Nanobody changes at the surface of the chaperone SpaK

The target is SpaK, a chaperone of a bacterial type III secretion system. The site is a patch where helices, a short strand and loops meet, with hydrophobic side chains bordered by charged ones. All structures and binding effects here come from computation, and none has been measured.

Target sequence: MQYIDIATLVKDALLSGGCAADMIGDLDSHSTIALDFNWSPTIYVGRRDDDIWLWSRLCEYHENSVDLHAASLLKEMMKKLSWVRNDHLCFNEDQGYLELRGLVALSALEDGEKFREALEGFLERADTFRALLK

Starting nanobody, numbered sequentially rather than by an antibody scheme: QVQLVESGGGSVQPGGSLRLSCVVSGYLSRSVPMGWFRQVPGKGLEWVSGILQVFNRTYYADSVKGRFTISQDNAKNTVYLQMNSLKPEDTAMYYCAAQMGISVRISDYLYWGKGTQVTVSS

Here is the predicted structure of the unmutated complex.
């Protein structure tokens, strides 16, 4: 499917989770969407060609902290996730931040409830990694 | 027309428990992101806990982790804060808050209740 509208996909996911339509602000399909909630990490949703990506900043990047927790981080990254293409999230370092990134599986893009489950899973993983990096 | 009504506050000895309730009425009922804040006299508002039911996530300030539990009953449009192992430093006015909306640029504005007093005295 060549033209997944990420604004519609995010809106449908939020509606599937029980959010009222009037709670959802204007979303732009042509830009990265930031899902900001007052007490969770920001989830970024972006489109590149036909691919949908999720990412979040976990913390400031500190090599000593990553080295200290390396075994735990690797074990958690090995967990297979059905909503991620090729099963696994990845780490990235960008602008001094450690990021969690994932390429969303096509099956998770089929409808709003499947995408909501992917967003829920992504938040759970982000929270787990943030706790490990404390 | 959104209204938040807190209840369940009171006085308790250290180590005691209280359960706060927040009933939500108006257009922002059901699945509205909810949280609890508290204010000690002479200090600013401190975030305590939040629930993001759309993604089945709960969050806690480090000062209350393991002692407080947030939950939500959608059928009653009510959010609870179970407070266990209370300490004198938990003494504060507790406010329920509902997030105004969900967007790429979430508003700073929260709907607030009038608060319920919690006093933990030794």
């Amino acid at each position: 499917m060549q033209y997944i509208d990420i604004a519609t996909l995010v809106k449908d996911a939020l509606l599937s989770g029980g959010c009222a339509a009037d709670m959802i602000g204007d979303l732009d399909s042509h830009s990265t969407i930031a899902l900001d909630f007052n007490w969770s990490p920001t989830i970024y949703v972006g489109r590149r060609d036909d691919d949908i990506w999720l990412w979040s900043r976990l913390c400031e990047y500190h090599e000593n902290s990553v080295d200290l927790h390396a075994a735990s981080l690797l074990k958690e990254m090995m967990k297979k996730l059905s909503w991620v293409r090729n099963d696994h999230l990845c780490f990235n370092e960008d602008q001094g931040y450690l990021e969690l990134r994932g390429l969303v599986a096509l099956s998770a893009l089929e409808d709003g409830e499947k995408f909501r489950e992917a967003l829920e899973g992504f938040l759970e993983r982000a929270d787990t990694f943030r706790a490990l990096l404390k | 027309q959104v209204q938040l009504v807190e209840s369940g506050g009171g006085s308790v000895q250290p180590g005691g428990s209280l359960r706060l309730s927040c009933v939500v009425s108006g257009y922002l009922s059901r699945s509205v992101p909810m949280g609890w804040f508290r204010q000690v006299p002479g200090k600013g508002l401190e975030w305590v806990s939040g629930i993001l039911q759309v993604f089945n996530r709960t969050y806690y300030a480090d000062s209350v982790k393991g002692r407080f539990t947030i939950s939500q009953d959608n059928a009653k449009n009510t959010v609870y804060l179970q407070m266990n192992s209370l300490k004198p430093e938990d003494t504060a006015m507790y406010y329920c808050a509902a997030q105004m909306g969900i967007s790429v640029r979430i508003s700073d504005y929260l709907y607030w209740g009038k608060g319920t007093q919690v006093t933990v005295s030794s």

At the start, the binder's CDR2 loop lies against target L14, F37 and the helix running from R116 to D127. CDR1 meets target G18 and M23, CDR3 reaches from target L14 and M23 to N38, and framework W47 rests on target W39. Each mutant is made from the best design so far and compared with it, and every change is in the binder.

The first mutant carries L52->R and V54->T in CDR2. L52 rests on target F37, while V54 touches target L14, G17 and C19 and hydrogen bonds to R116 through its backbone. As far as binding the target goes, the pair is predicted to be severely detrimental, and it is dropped. No reliable bound structure emerges. A charge and a hydroxyl probably suit this nonpolar surface poorly, since burying either costs its interactions with water.

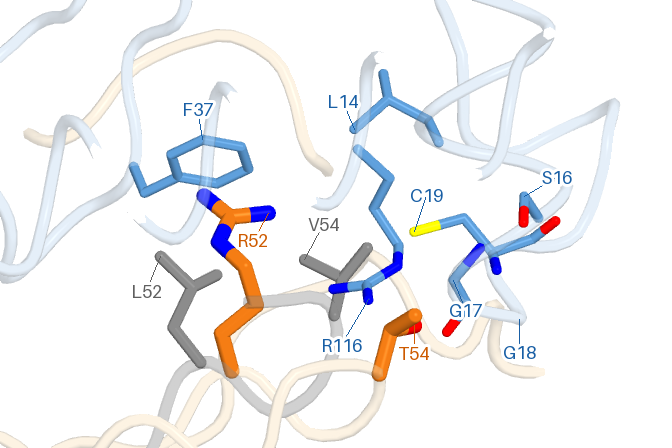
L52->R and V54->T, laid onto the earlier pose near target L14, C19, F37 and R116, with old side chains gray, new ones orange and target residues blue. Dashes in these pictures mark polar contacts in a single prediction; the text follows the consensus of the predictions, so the two can differ.

The next mutant combines G50->L, V54->Q, I102->Y and I106->H. G50 grazes target W39, V54 sits by target L14, and I106 touches target D36. I102 contacts target L14, M23 and F37 and pairs its backbone with M23 and G25. Bearing these substitutions, the binder is expected to bind far less strongly, and they are discarded. Its placement is uncertain. Every new side chain is larger and most are more polar, so crowding and lost hydrophobic contact are both plausible.

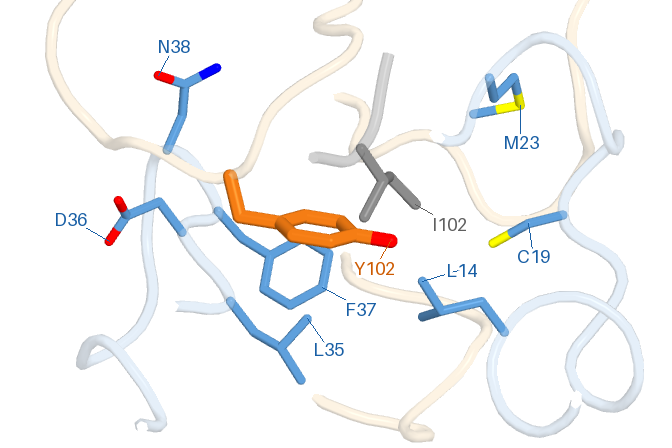
I102->Y, laid onto the earlier pose among target L14, M23 and F37.

L28->R, L52->V, F55->W and Y59->P come together. L28 touches target M23, L52 touches target F37, and F55 sits among target L14, F37, R116, L119, E120 and L123. Y59 lies against target W39, S40 and D127, hydrogen bonding to D127. In the model, this binder sticks to the target worse than the best design so far, which stays. V52 keeps F37 and W55 keeps its neighbours except E120, but R28 has no lasting contact and P59 retains only W39. The lost bond to D127 may contribute, although no change is isolated.

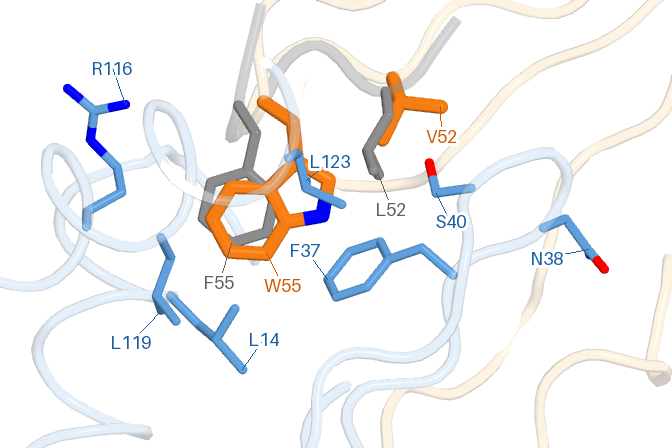
F55->W and L52->V beside target L14, F37, L119 and L123.

Another mutant pairs I51->Q with Y59->F. I51 only brushes target W39, and Y59 donates its hydrogen bond to target D127. The variant shows reduced predicted binding and is set aside. Q51 still brushes W39 and F59 keeps the tyrosine's neighbours, but the bond to D127 is gone and binder V54 slips off target C19. This suggests that the tyrosine hydroxyl matters, though Q51 could also disturb the loop.

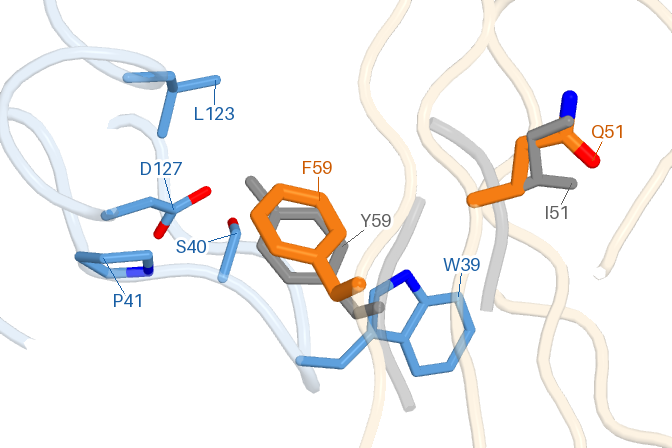
Y59->F and I51->Q near target W39, S40 and D127.

G101->K and S103->F both fall in CDR3. G101 makes slight contact with target M23, as S103 does with target A34 and D36. These changes are expected to raise affinity for the target, and the mutant becomes the best design so far. K101 leans on M23 and hydrogen bonds to the backbone of target D22. F103 settles among target L14, I24, G25, L27, I33, A34 and L35. The ring appears to fill a hydrophobic pocket that serine leaves empty, though the gain belongs to the pair.

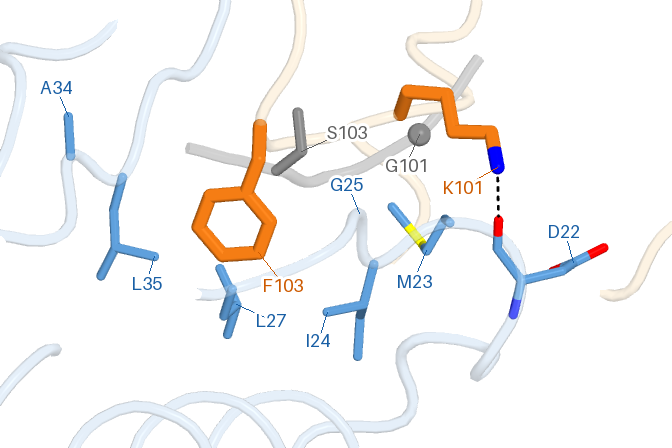
S103->F and G101->K with target D22, M23, I24, L27 and L35.

On this background come Y27->F, F55->M, N56->L and L110->S. Y27 now touches target A20 and hydrogen bonds to target D22. F55 lies between target F37 and the R116 helix, N56 hydrogen bonds to target E120, and L110 touches target N38. For binding, the set is computed to be strongly detrimental and is not kept. The complex cannot be placed with confidence. Removing hydrogen-bonding groups along with a well-surrounded ring is a likely cause.

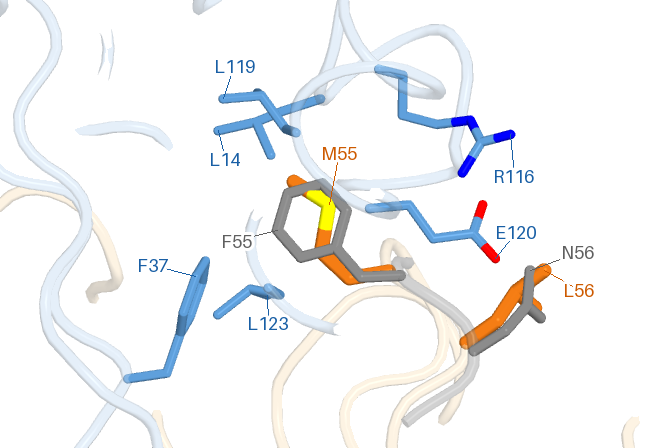
F55->M and N56->L near target F37, L119, E120 and L123.

Y27->F recurs with R57->Y, M100->A and I106->R. Y27 bonds to target D22, and R57 runs along target L123 and E124 to a salt bridge with D127. M100 grazes target M23, and I106 covers target D36, F37 and N38. With these substitutions, the binder is predicted to bind much less strongly, so the best design is unchanged. Y57 still hydrogen bonds to D127 but loses the charge pairing and L123. F27 gives up D22, R106 hardly reaches the target, and A100 still grazes M23. A neutral ring probably serves the acidic helix less well than arginine, but the other losses may count too.

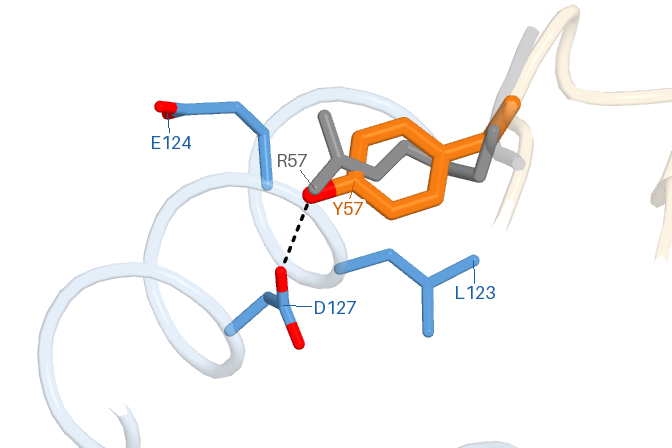
R57->Y facing target L123, E124 and D127.

The following mutant has V32->T, V54->I, I106->S and S107->L. V32 touches target M23, V54 touches target L14, G17, C19 and R116, I106 spans target D36 to N38, and S107 has no stable partner. This binder is modelled to stick better than the best design so far, and all four changes carry forward. I54 keeps L14, G17 and the backbone bond to R116, and the backbone of S106 bonds to N38. T32 and L107 make only faint contact. CDR1 shifts, bringing R30 onto target G17 and bonding S31 to the backbone of target L14, while Y27 and K101 lose their bonds to target D22. With gains and losses mixed, the contacts offer no clear explanation.

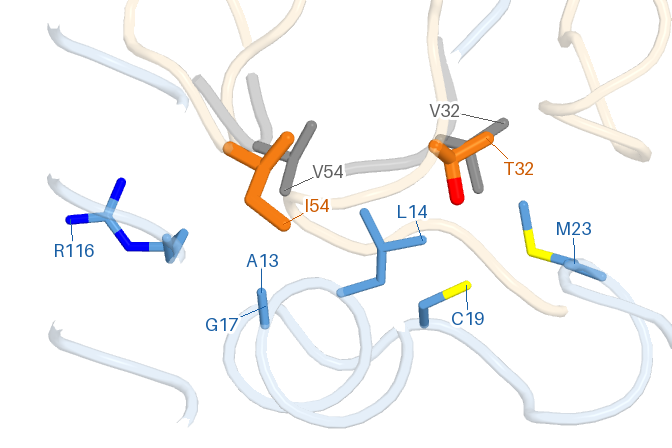
V54->I and V32->T near target L14, G17, M23 and R116.

R30->Q is tried with K101->S. R30 lies on target G17, backbone bonded to backbone, with its positive charge near target R116. K101 by now only skims target M23. The variant shows essentially unchanged predicted binding, and R30 and K101 stay. Q30 keeps G17 contact without the like charge, S101 skims target D36, and the backbone bonds at binder positions 30 and 106 disappear. Either these side chains matter little or small effects cancel.

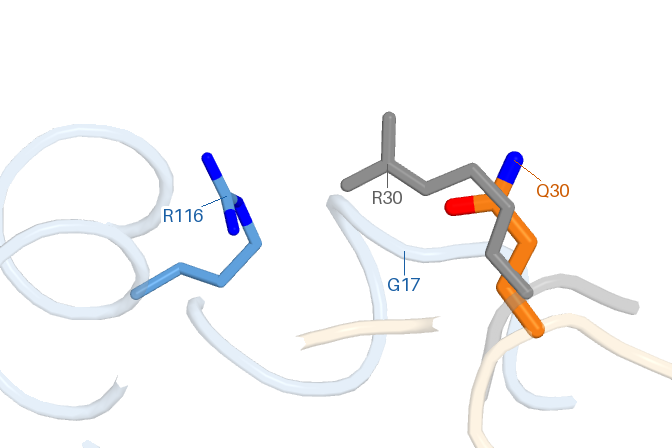
R30->Q beside target G17 and R116.

Next are Y59->L, Q99->S, I102->S and V104->K. Y59 bonds to target D127, Q99 bonds to target N38 and the D36 and N38 backbone, I102 touches target L14 and F37, and V104 grazes target D36. The changes are expected to lower affinity sharply and are rejected. The model finds no dependable way to seat this binder. Leucine cannot replace the hydroxyl, and serine is probably too short for the roles of Q99 or I102.

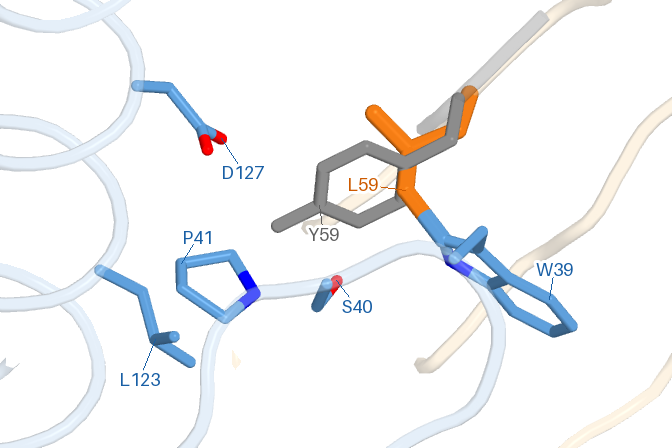
Y59->L near target W39, S40 and D127.

A further mutant holds R30->K, I51->P, L52->F and S106->R. R30 meets target G17, I51 brushes target W39, L52 rests on target F37, and the S106 backbone bonds to target N38. As far as predicted binding goes, the combination is highly detrimental, and none of it is retained. There is no trustworthy complex to inspect. Proline may distort the strand entering CDR2, and phenylalanine may crowd F37.

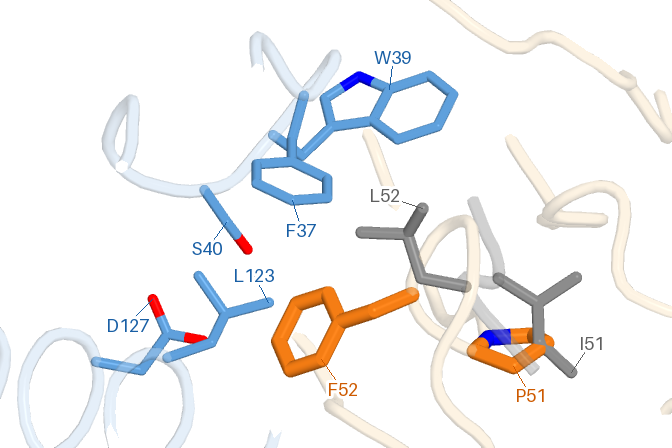
L52->F and I51->P near target F37 and W39.

Q53->P is paired with Q99->E. Q53 has no persistent target contact, and Q99 hydrogen bonds to the target's D36 backbone and to both backbone and side chain of N38. Bearing these substitutions, the binder is predicted to bind more strongly, and it takes over as the best design so far. E99 keeps the bonds to N38, loses the one to D36 and nestles against target F37 and N38. P53 stays clear of the target. Binder F55 gains target L35, S29 and S31 engage target G18, and R30 leaves G17 and the like charge of R116. The carboxylate may be a good acceptor for N38 and proline may stiffen CDR2, but their shares are unknown.

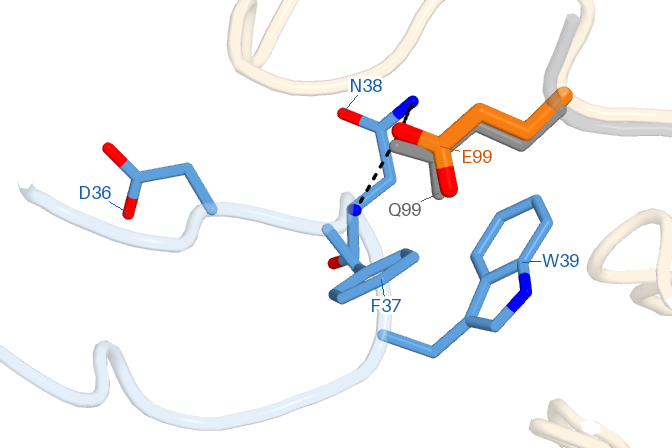
Q99->E against target D36, F37, N38 and W39.

From there, a mutant introduces I54->E, F55->D, Y59->W and I102->M. I54, F55 and I102 together cover target L14, C19, M23, I24, L35, F37, L119 and L123, and Y59 bonds to target D127. This binder is computed to stick far worse than the best design so far and goes no further. Its binding mode is unresolved. Acids at 54 and 55 would face hydrophobic surface and lie near target E120, which probably outweighs any attraction to target R116.

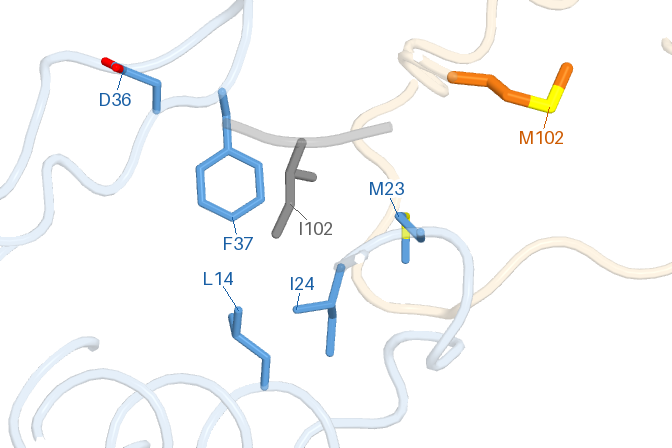
I102->M, laid onto the earlier pose near target L14, M23, I24 and F37.

N56->H comes with F103->W. N56 hydrogen bonds to target E120. F103 is enclosed by target V10, L14, L27, I33, A34 and L35, and its backbone pairs with target D36. The variant shows weaker binding in the prediction and is not adopted. H56 preserves the E120 bond. W103 reaches target I24 and bonds to its backbone, but loses V10, I33, A34 and the D36 pairing, while binder F55 loses L35 and I102 loses L14. The larger ring seems to fit the pocket less well, making it the likelier cause.

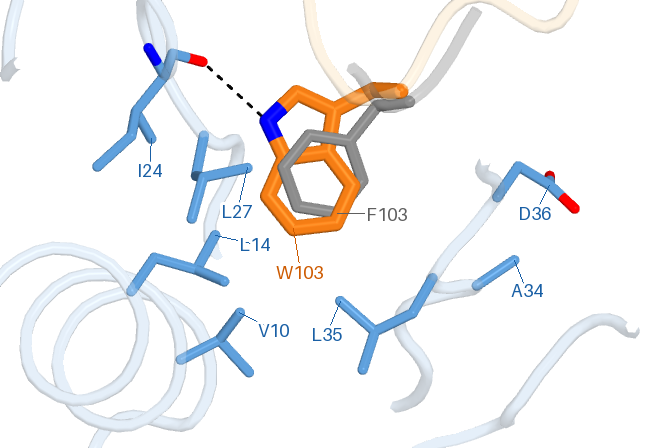
F103->W among target V10, L14, I24, L27 and L35.

I54->V and E99->Q, both returns to starting residues, accompany R105->S and S106->V. I54 lies by target L14 and R116, and E99 and S106 bond to target N38. R105 forms a salt bridge with target D36 and hydrogen bonds to T42 and the F37 and S40 backbone. The set is expected to lower affinity, so the best design stands. V54 keeps the same partners, Q99 still bonds to N38, and V106 loses its bond. S105 bonds to the F37 and N38 backbone but forfeits the salt bridge, S40 and T42. Losing the arginine's reach and charge is a plausible reason, though not an isolated one.

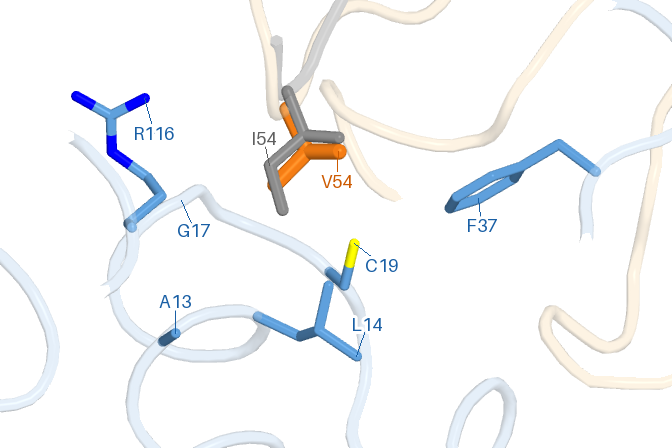
I54->V beside target L14, G17, C19 and R116.

Then come S29->Y, P33->V, R57->N and F103->G. S29 bonds to the backbone of target G18, P33 touches target F37 and W39, R57 pairs with target D127, and F103 occupies the pocket by target L27. In terms of binding, the predicted effect is very detrimental, and the mutant is abandoned. No convincing bound arrangement appears. Emptying the pocket while removing a salt bridge could well account for this.

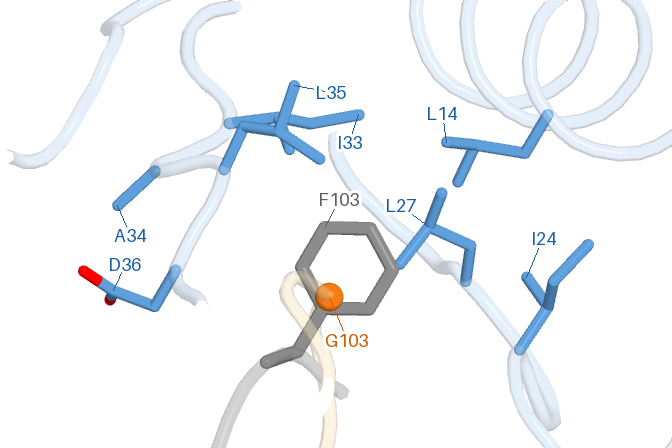
F103->G, laid onto the earlier pose by target L14, L27, I33 and L35.

G35->V, F55->H, E99->D and I102->R form another mutant. G35 grazes target W39, F55 sits among target L35, F37, L119 and L123, E99 bonds to target N38, and I102 touches target L14, M23, I24 and F37. With these changes, the binder is expected to bind far less strongly, and they are left behind. Again the model cannot settle on a position. Histidine and arginine would put polar groups on hydrophobic surface, and aspartate may fall short of N38.

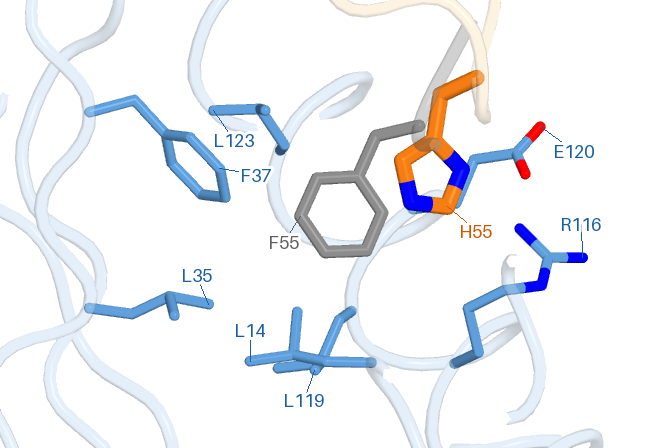
F55->H, laid onto the earlier pose near target L35, F37, L119 and L123.

The overall best design carries V32->T, Q53->P, V54->I, Q99->E, G101->K, S103->F, I106->S and S107->L. It is predicted to bind far better than the start, with a confidently modelled interface.

Final sequence: QVQLVESGGGSVQPGGSLRLSCVVSGYLSRSTPMGWFRQVPGKGLEWVSGILPIFNRTYYADSVKGRFTISQDNAKNTVYLQMNSLKPEDTAMYYCAAEMKIFVRSLDYLYWGKGTQVTVSS

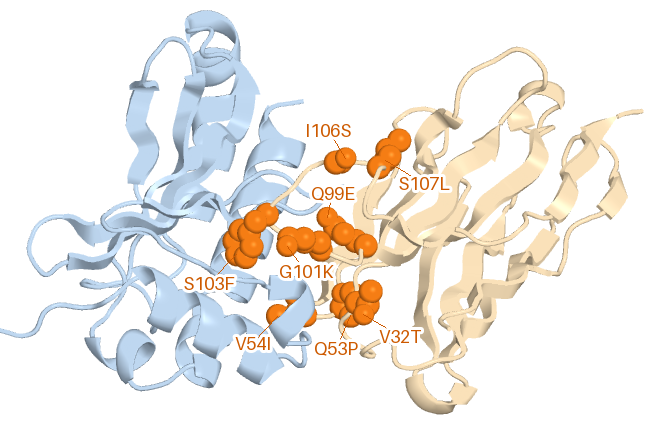
The whole final complex, with the target pale blue, the binder pale orange and side chains that differ from the start as orange spheres.

Since the changes come in groups, lessons about single positions are inferences. The predictions favor a hydrophobic centre: phenylalanine at binder 103 in the pocket of target V10, L14, L27, I33 and L35, phenylalanine at 55 between target F37 and the R116 helix, and branched aliphatic residues at 52, 54 and 102 over target L14 and F37. Around it they favor matched polar partners, with N56 for target E120, R57 and the Y59 hydroxyl for target D127, R105 for target D36, and glutamate or glutamine at 99 for target N38. Binder positions 30 and 101 appear more forgiving. The predictions argue against charged or polar side chains in the centre, tryptophan in place of either phenylalanine, an emptied pocket at 103, and removing the groups that pair with target D36 and D127.